# Minibinder variants against phenol hydroxylase P2 protein

Target, phenol hydroxylase P2 protein from Bacillales: MAVVGERSRYVGVDLTNGHVTDAVIESVEQDNPSAKITRFPGYAKVEAIEKLVINRETVEEALGEEWDTEDLQLIVTSYYGFIREWDDDQIIIQWDNV

Starting binder: PTLEERQARLIRILVRLTANLLARYAQSPLGDTKLYRNYVAGFREFVEYIRAGGPYEGLEEVQRRLDDAMLAFKAEFEKLAAAQ

Predicted structure:
């Protein structure tokens, strides 16, 4: 069905509720103009159109302490899109083949 | 860090992330289904490509097949969760 193809243009992550997730949401809302956050009882869906950027600096600013981008793995319950970068400074999820 | 180092780190993160998701979903109501087994098979293909020393340029295509299997599994999982 064509809906699946359109959904592949949206990218994002589902994150377990918690204070790190709250900081990531604040970071994403600051750094991604098209950010859309949907909260559920057990997790938050964090998504953007075409490209999602999670920047370590803005997460740390919101969190109030140092944060390792690799630790995002501890709270991810799903991801949507192609993870193009995941280094010390940022995580980028972006579909390349549309 | 060099491009090669960044790529190696990304691959390690992807393998660990997918392995952790599979372990979690093995305990779900869909853990005994063909959809889950297809998801596992997609991950196995991904790991085999890495172990064979496959060039990084081919990784997105391999990931896309894993992603297709994951999306098919997740769609059914979300339908079942919504029905509860």
């Amino acid at each position: 069905m064509a809906v699946v193809g359109e959904r592949s243009r949206y990218v994002g992550v589902d994150l377990t509720n918690g204070h790190v997730t709250d900081a990531v949401i604040e970071s994403v809302e600051q750094d991604n103009p098209s950010a859309k956050i949907t909260r559920f009882p057990g997790y938050a869906k964090v998504e953007a159109i075409e490209k999602l950027v999670i920047n370590r600096e803005t997460v740390e600013e919101a969190l109030g302490e140092e944060w390792d981008t690799e630790d995002l793995q501890l709270i991810v319950t799903s991801y949507y899109g192609f993870i193009r970068e995941w280094d010390d400074d940022q995580i980028i999820i972006q579909w390349d083949n549309v | 860090p060099t491009l090669e180092e960044r790529q190696a780190r990304l691959i390690r993160i992807l393998v660990r992330l997918t392995a952790n998701l599979l372990a979690r979903y093995a305990q779900s109501p869909l853990g005994d289904t063909k959809l889950y087994r297809n998801y596992v098979a997609g991950f196995r293909e991904f790991v085999e490509y890495i172990r064979a020393g496959g060039p990084y340029e081919g990784l997105e295509e391999v990931q896309r097949r894993l992603d297709d299997a994951m999306l098919a599994f997740k769609a059914e999982f979300e339908k079942l969760a919504a029905a509860q």

All structures and outcomes here are model predictions, not experimental measurements.

## Ile13 to Asn and Leu71 to Val

In the starting binder, the first baseline, Ile13 on helix 1 rests against target Glu70, Gln73 and Trp86, and Leu71 on helix 3 meets target Tyr80. The candidate ranks worse. Asn13 retains only Trp86, adding a hydrogen bond to its backbone, while Val71 loses contact. The new bond probably cannot repay the lost hydrophobic packing.

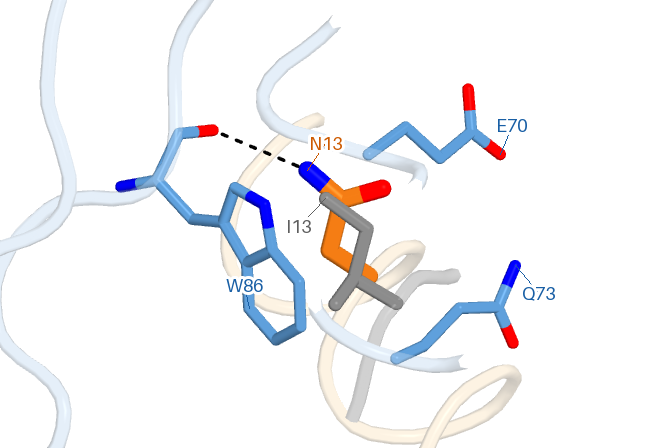
Ile13 (gray) to Asn (orange), with target Glu70, Gln73 and Trp86 in blue. Throughout, dashed lines are the polar contacts of just the one model drawn; some don't hold up in repeat predictions, and the text doesn't count them.

## Leu14 to Phe and Met70 to Leu

Binder Leu14 on helix 1 touches target Ile83, and Met70 on helix 3 touches target Tyr79. The pair is a large predicted loss. The binder cannot be placed reliably, so contacts offer no explanation, though a rigid ring may crowd position 14.

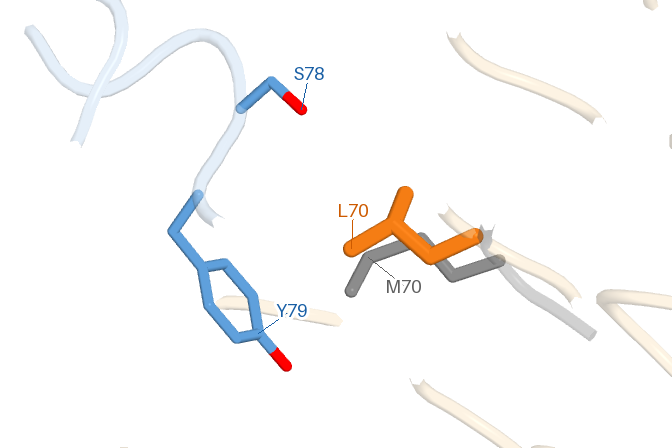
Met70 to Leu, with target Ser78 and Tyr79.

## Leu10 to Pro and Leu21 to Ile

Along helix 1, Leu10 lies against target Trp86 and Leu21 against target Thr77 and Tyr79. These edits are computed to be unfavorable. Ile21 keeps both partners and adds Ser78, but Pro10 only grazes target Ile83 and Arg84. Proline, which disrupts helical hydrogen bonding, is the likelier cause.

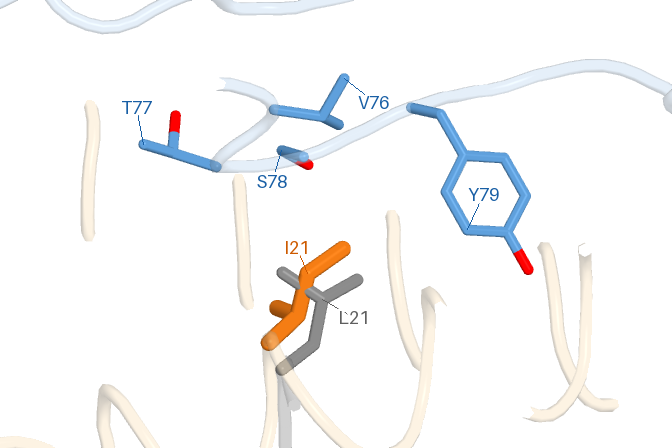
Leu21 to Ile, with target Val76 through Tyr79.

## Arg9 to Tyr and Ile13 to Trp

On helix 1, Arg9 touches target Asp87 and forms a salt bridge with Asp88, while Ile13 meets target Glu70, Gln73 and Trp86. The candidate ranks far worse, with no dependable binding geometry. Removing a positive charge beside acidic residues, adding bulk, or both could be responsible.

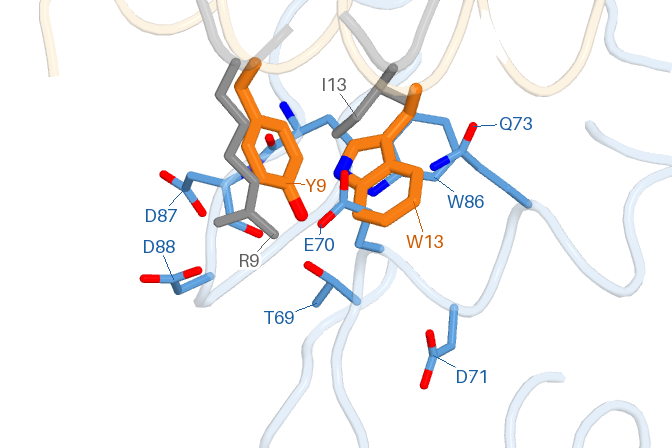
Arg9 to Tyr and Ile13 to Trp overlaid on the baseline pose, with target Glu70, Gln73, Trp86, Asp87 and Asp88.

## Leu21 to Gln and Tyr25 to Lys

Binder Leu21 contacts target Thr77 and Tyr79, and Tyr25, a turn further on, hydrogen-bonds to the Thr77 backbone. The ranking is essentially unchanged, and the baseline stays. Gln21 settles against target Ser78, while Lys25 only brushes Thr77 and Ser78. This stretch of helix 1 appears to tolerate polar side chains.

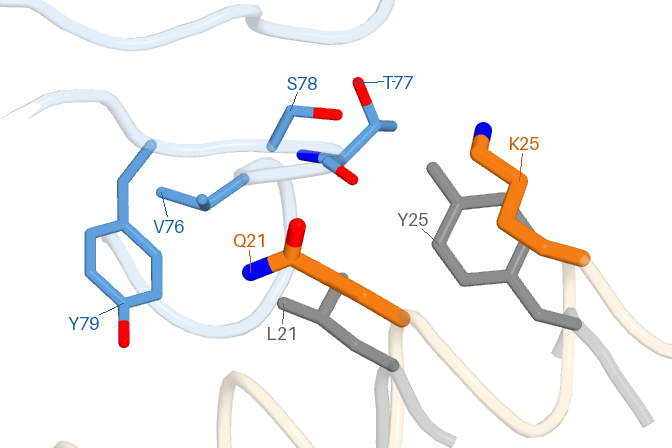
Leu21 to Gln and Tyr25 to Lys, with target Val76 through Tyr79.

## Lys74 to Tyr

Lys74 on helix 3 leans on target Ser78. Replacing it brings a predicted loss. Tyr74 hydrogen-bonds to Ser78 and touches target Tyr80, but binder Tyr25 and Glu60 lose their contacts with target Thr77 and Phe82, respectively. The ring may disturb the wider fit, or the positive charge may matter.

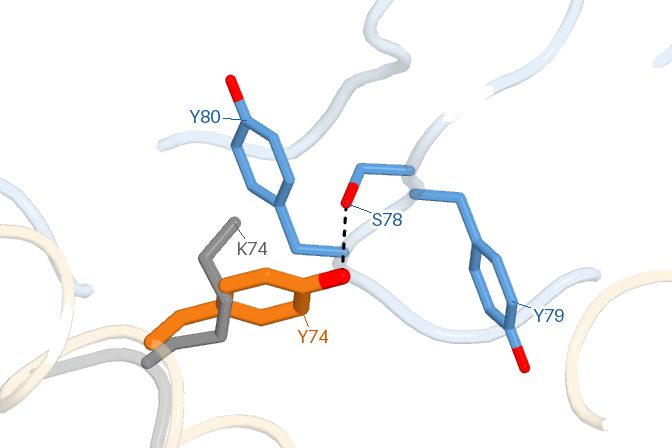
Lys74 to Tyr, with the baseline overlaid on the new pose beside target Ser78, Tyr79 and Tyr80.

## Thr18 to Trp and Glu60 to Lys

Thr18 on helix 1 scarcely reaches target Tyr79. Glu60 on helix 3 touches target Phe82 and the similarly charged Asp96. The pair ranks worse. Trp18 packs against Tyr79 and hydrogen-bonds to it, and Lys60 forms a salt bridge with Asp96. These contacts do not explain the result, although binder Asp67 also parts from target Trp95.

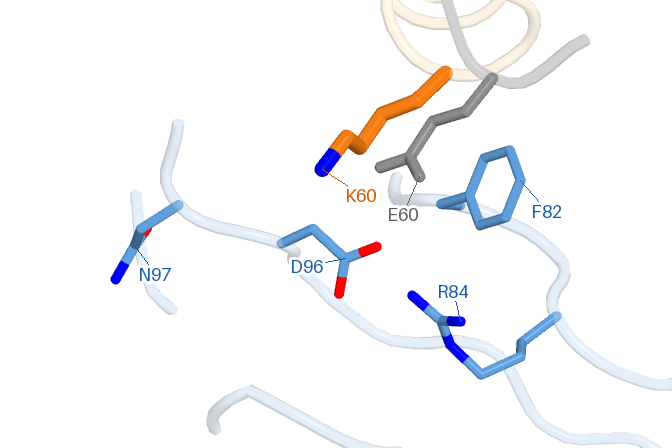
Glu60 to Lys, with target Phe82, Arg84, Asp96 and Asn97.

## Ile13 to Tyr

Binder Ile13, set against target Glu70, Gln73 and Trp86, now changes alone. The edit is computed to be unfavorable. Tyr13 trades Gln73 for Asp87, and binder Asp67 loses target Trp95. A compact hydrophobic side chain seems to seat the binder better here.

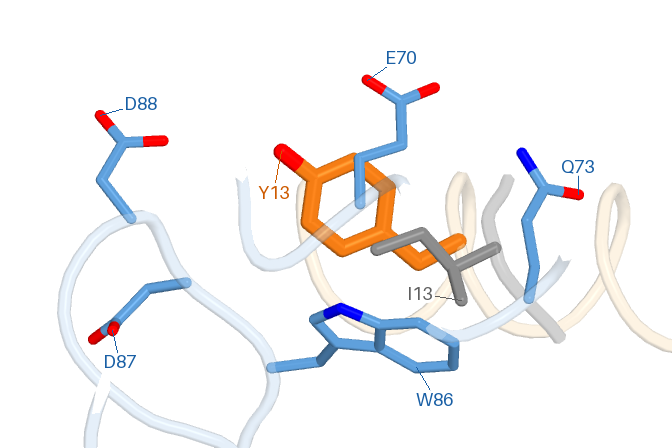
Ile13 to Tyr, with target Glu70, Gln73, Trp86 and Asp87.

## Asp67 to Pro

Binder Asp67 sits within helix 3, against target Trp95. A large predicted loss follows, and the binder's placement becomes uncertain. Proline lacks a backbone amide hydrogen and probably distorts this interface helix.

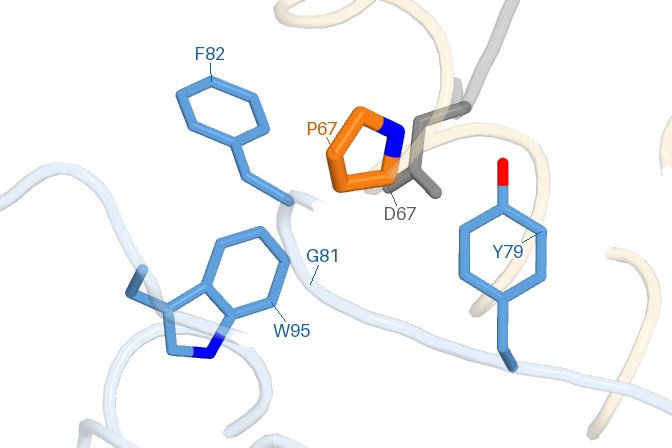
Asp67 to Pro, with target Tyr79, Gly81, Phe82 and Trp95.

## Tyr25 to Phe and Tyr56 to Gln

Binder Tyr25 hydrogen-bonds to the backbone of target Thr77, and Tyr56 on helix 3 grazes target Arg84. The candidate ranks worse. Neither new residue holds a contact, and the binder shifts, losing packing against target Phe82 and Trp95. Since Lys25 also gives up that hydrogen bond without a net penalty, position 56 may matter more.

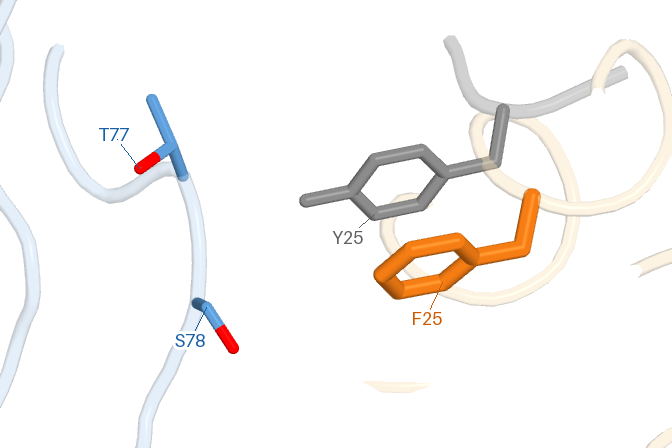
Tyr25 to Phe, with target Thr77 and Ser78.

## Glu78 to Asp

Binder Glu78, near the end of helix 3, lies close to another negative charge, target Asp14. Shortening it gives a large predicted gain, and this candidate becomes the baseline. Asp78 remains near Asp14 but forms a salt bridge with target Lys45, hydrogen-bonds to Tyr43 and touches Phe40. Binder Ala81 and Ala82 also settle onto Tyr43 and Phe40, respectively. Removing a methylene apparently positions the same charge better and lets the helix end lie against the target's strands.

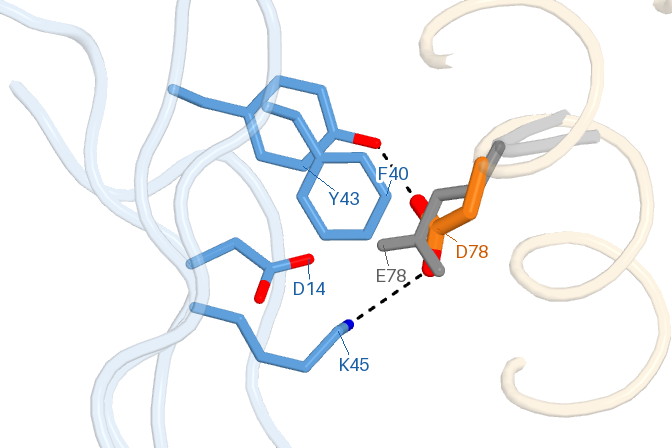
Glu78 to Asp, with the earlier binder overlaid on the new pose beside target Asp14, Phe40, Tyr43 and Lys45.

## Leu17 to Ile and Gln84 to Met

Leu17 on helix 1 contacts target Val76 and Tyr79, while the binder's terminal Gln84 skims target Pro41. The pair ranks far worse than the new baseline. Ile17 meets target Gln73, Tyr79 and Trp86, and Met84 finds no stable partner. Binder Leu21 loses target Ser78 and Tyr79, and binder Gln63 loses Trp95. Isoleucine's branching near the backbone may upset the packing, though neither edit is tested alone.

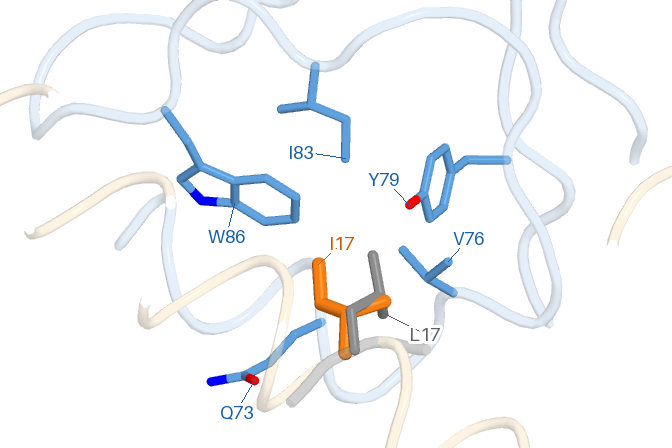
Leu17 to Ile, with target Gln73, Val76, Tyr79, Ile83 and Trp86.

## Leu14 to Met and Met70 to Leu

In this baseline, binder Leu14 touches target Tyr79 and Ile83, and binder Met70 touches Tyr79. The combination is computed to be favorable, so both edits join the baseline. Met14 reaches target Phe82 and Ile83, Leu70 moves onto target Tyr80, and binder Arg6 engages target Arg84 and Glu85. Flexible methionine may fit where phenylalanine cannot, since Leu70 appears in both pairings. The baselines differ, however, and neither edit can take sole credit.

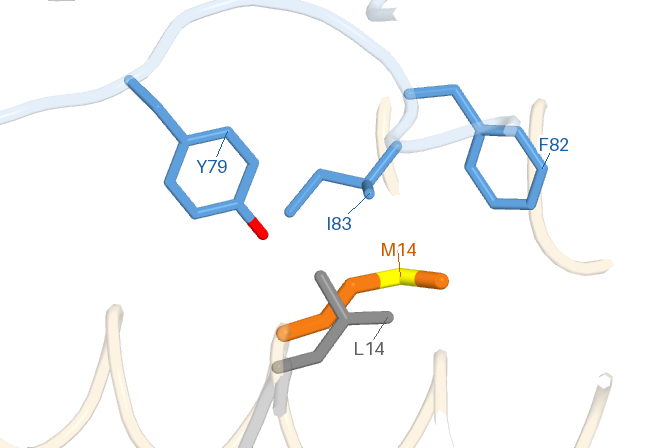
Leu14 to Met, with target Tyr79, Phe82 and Ile83.

## Arg6 to Tyr

Arg6 on helix 1 hydrogen-bonds to the backbone of target Arg84 and forms a salt bridge with Glu85. The candidate ranks about level and is not carried forward. Tyr6 packs along target Glu85 and Trp86, hydrogen-bonding to Glu85 and the Trp86 backbone. These contacts plausibly offset the lost ones.

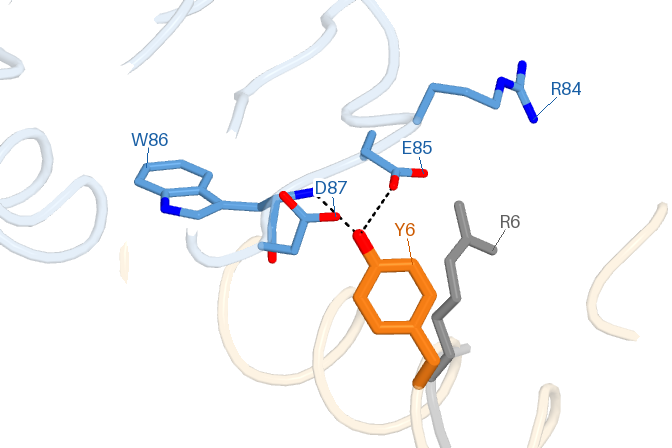
Arg6 to Tyr, with target Arg84 through Asp87.

## Tyr56 to Val and Ala72 to Leu

On helix 3, Tyr56 now rests on target Phe82, while Ala72 has no lasting target contact. The result is a large predicted loss. Neither replacement engages the target, and the pose shifts, separating binder Met14 from Phe82 and binder Leu17 from Trp86. Both candidates that remove Tyr56 shift, suggesting that its ring helps orient the binder, although each carries a second edit.

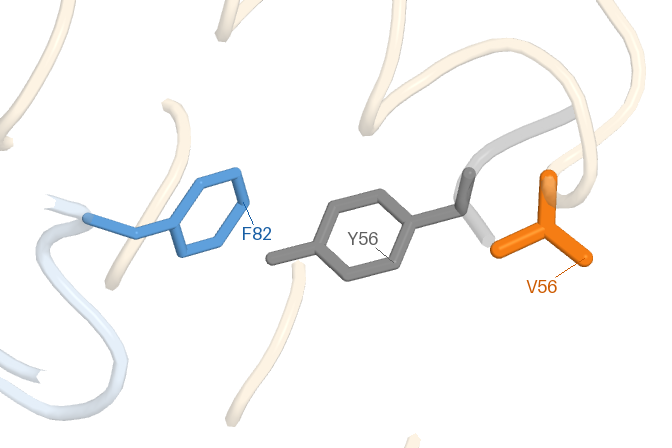
Tyr56 to Val, with target Phe82.

## Leu10 to Tyr and Tyr25 to Ser

Binder Leu10 lies on target Glu85 and Trp86, and Tyr25 bonds to the backbone of target Thr77. The edits are computed to be strongly unfavorable. Tyr10 instead hydrogen-bonds to the backbone of target Ile83, and Ser25 loses contact. The binder moves, detaching its Arg6 from target Arg84 and Glu85. As with Pro10, lost packing on Trp86 is a likely contributor.

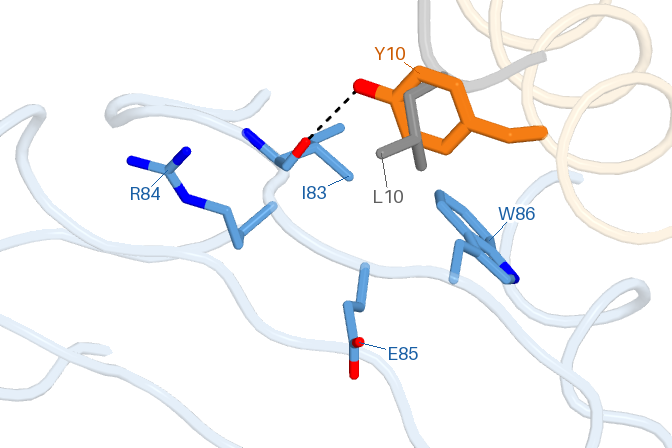
Leu10 to Tyr, with target Ile83 through Trp86.

## The final design and what the predictions favor

The best candidate carries Leu14 to Met, Met70 to Leu and Glu78 to Asp, and ranks far better than the start, with a confidently predicted interface.

Final binder: PTLEERQARLIRIMVRLTANLLARYAQSPLGDTKLYRNYVAGFREFVEYIRAGGPYEGLEEVQRRLDDALLAFKAEFDKLAAAQ

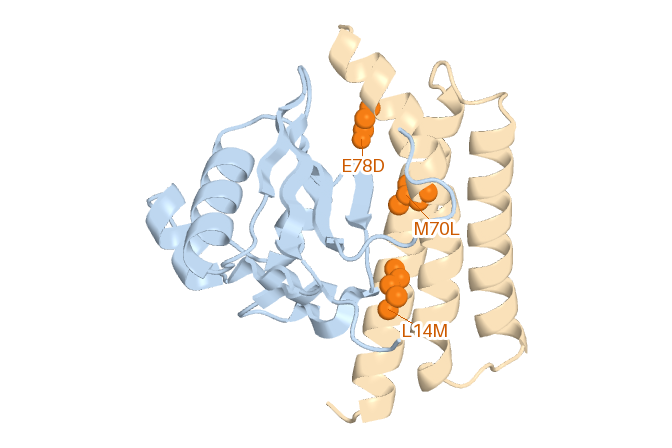
The final complex, with the target pale blue, the binder pale orange and side chains that differ from the start as orange spheres.

On binder helix 1, the predictions favor nonaromatic hydrophobic side chains: Leu10 and Ile13 against target Trp86, Met14 against Phe82 and Ile83, and Leu17 against Gln73, Tyr79 and Trp86. Binder position 6 accepts arginine or tyrosine, and positions 21 and 25 tolerate a polar pair.

On helix 3, they favor aromatic Tyr56 against target Phe82, Asp67 beside target Trp95, and Leu70, Leu71 and Lys74 around target Tyr80. The clearest single preference is for a short acidic side chain at binder position 78, meeting target Phe40, Tyr43 and Lys45.

The predictions disfavor proline in either helix and tyrosine at binder positions 13 and 74. Paired edits also caution against aromatic rings at 9, 10 and 14, isoleucine at 17, and removing the ring at 56. Extra hydrogen bonds or salt bridges appear to offer little when packing is lost elsewhere.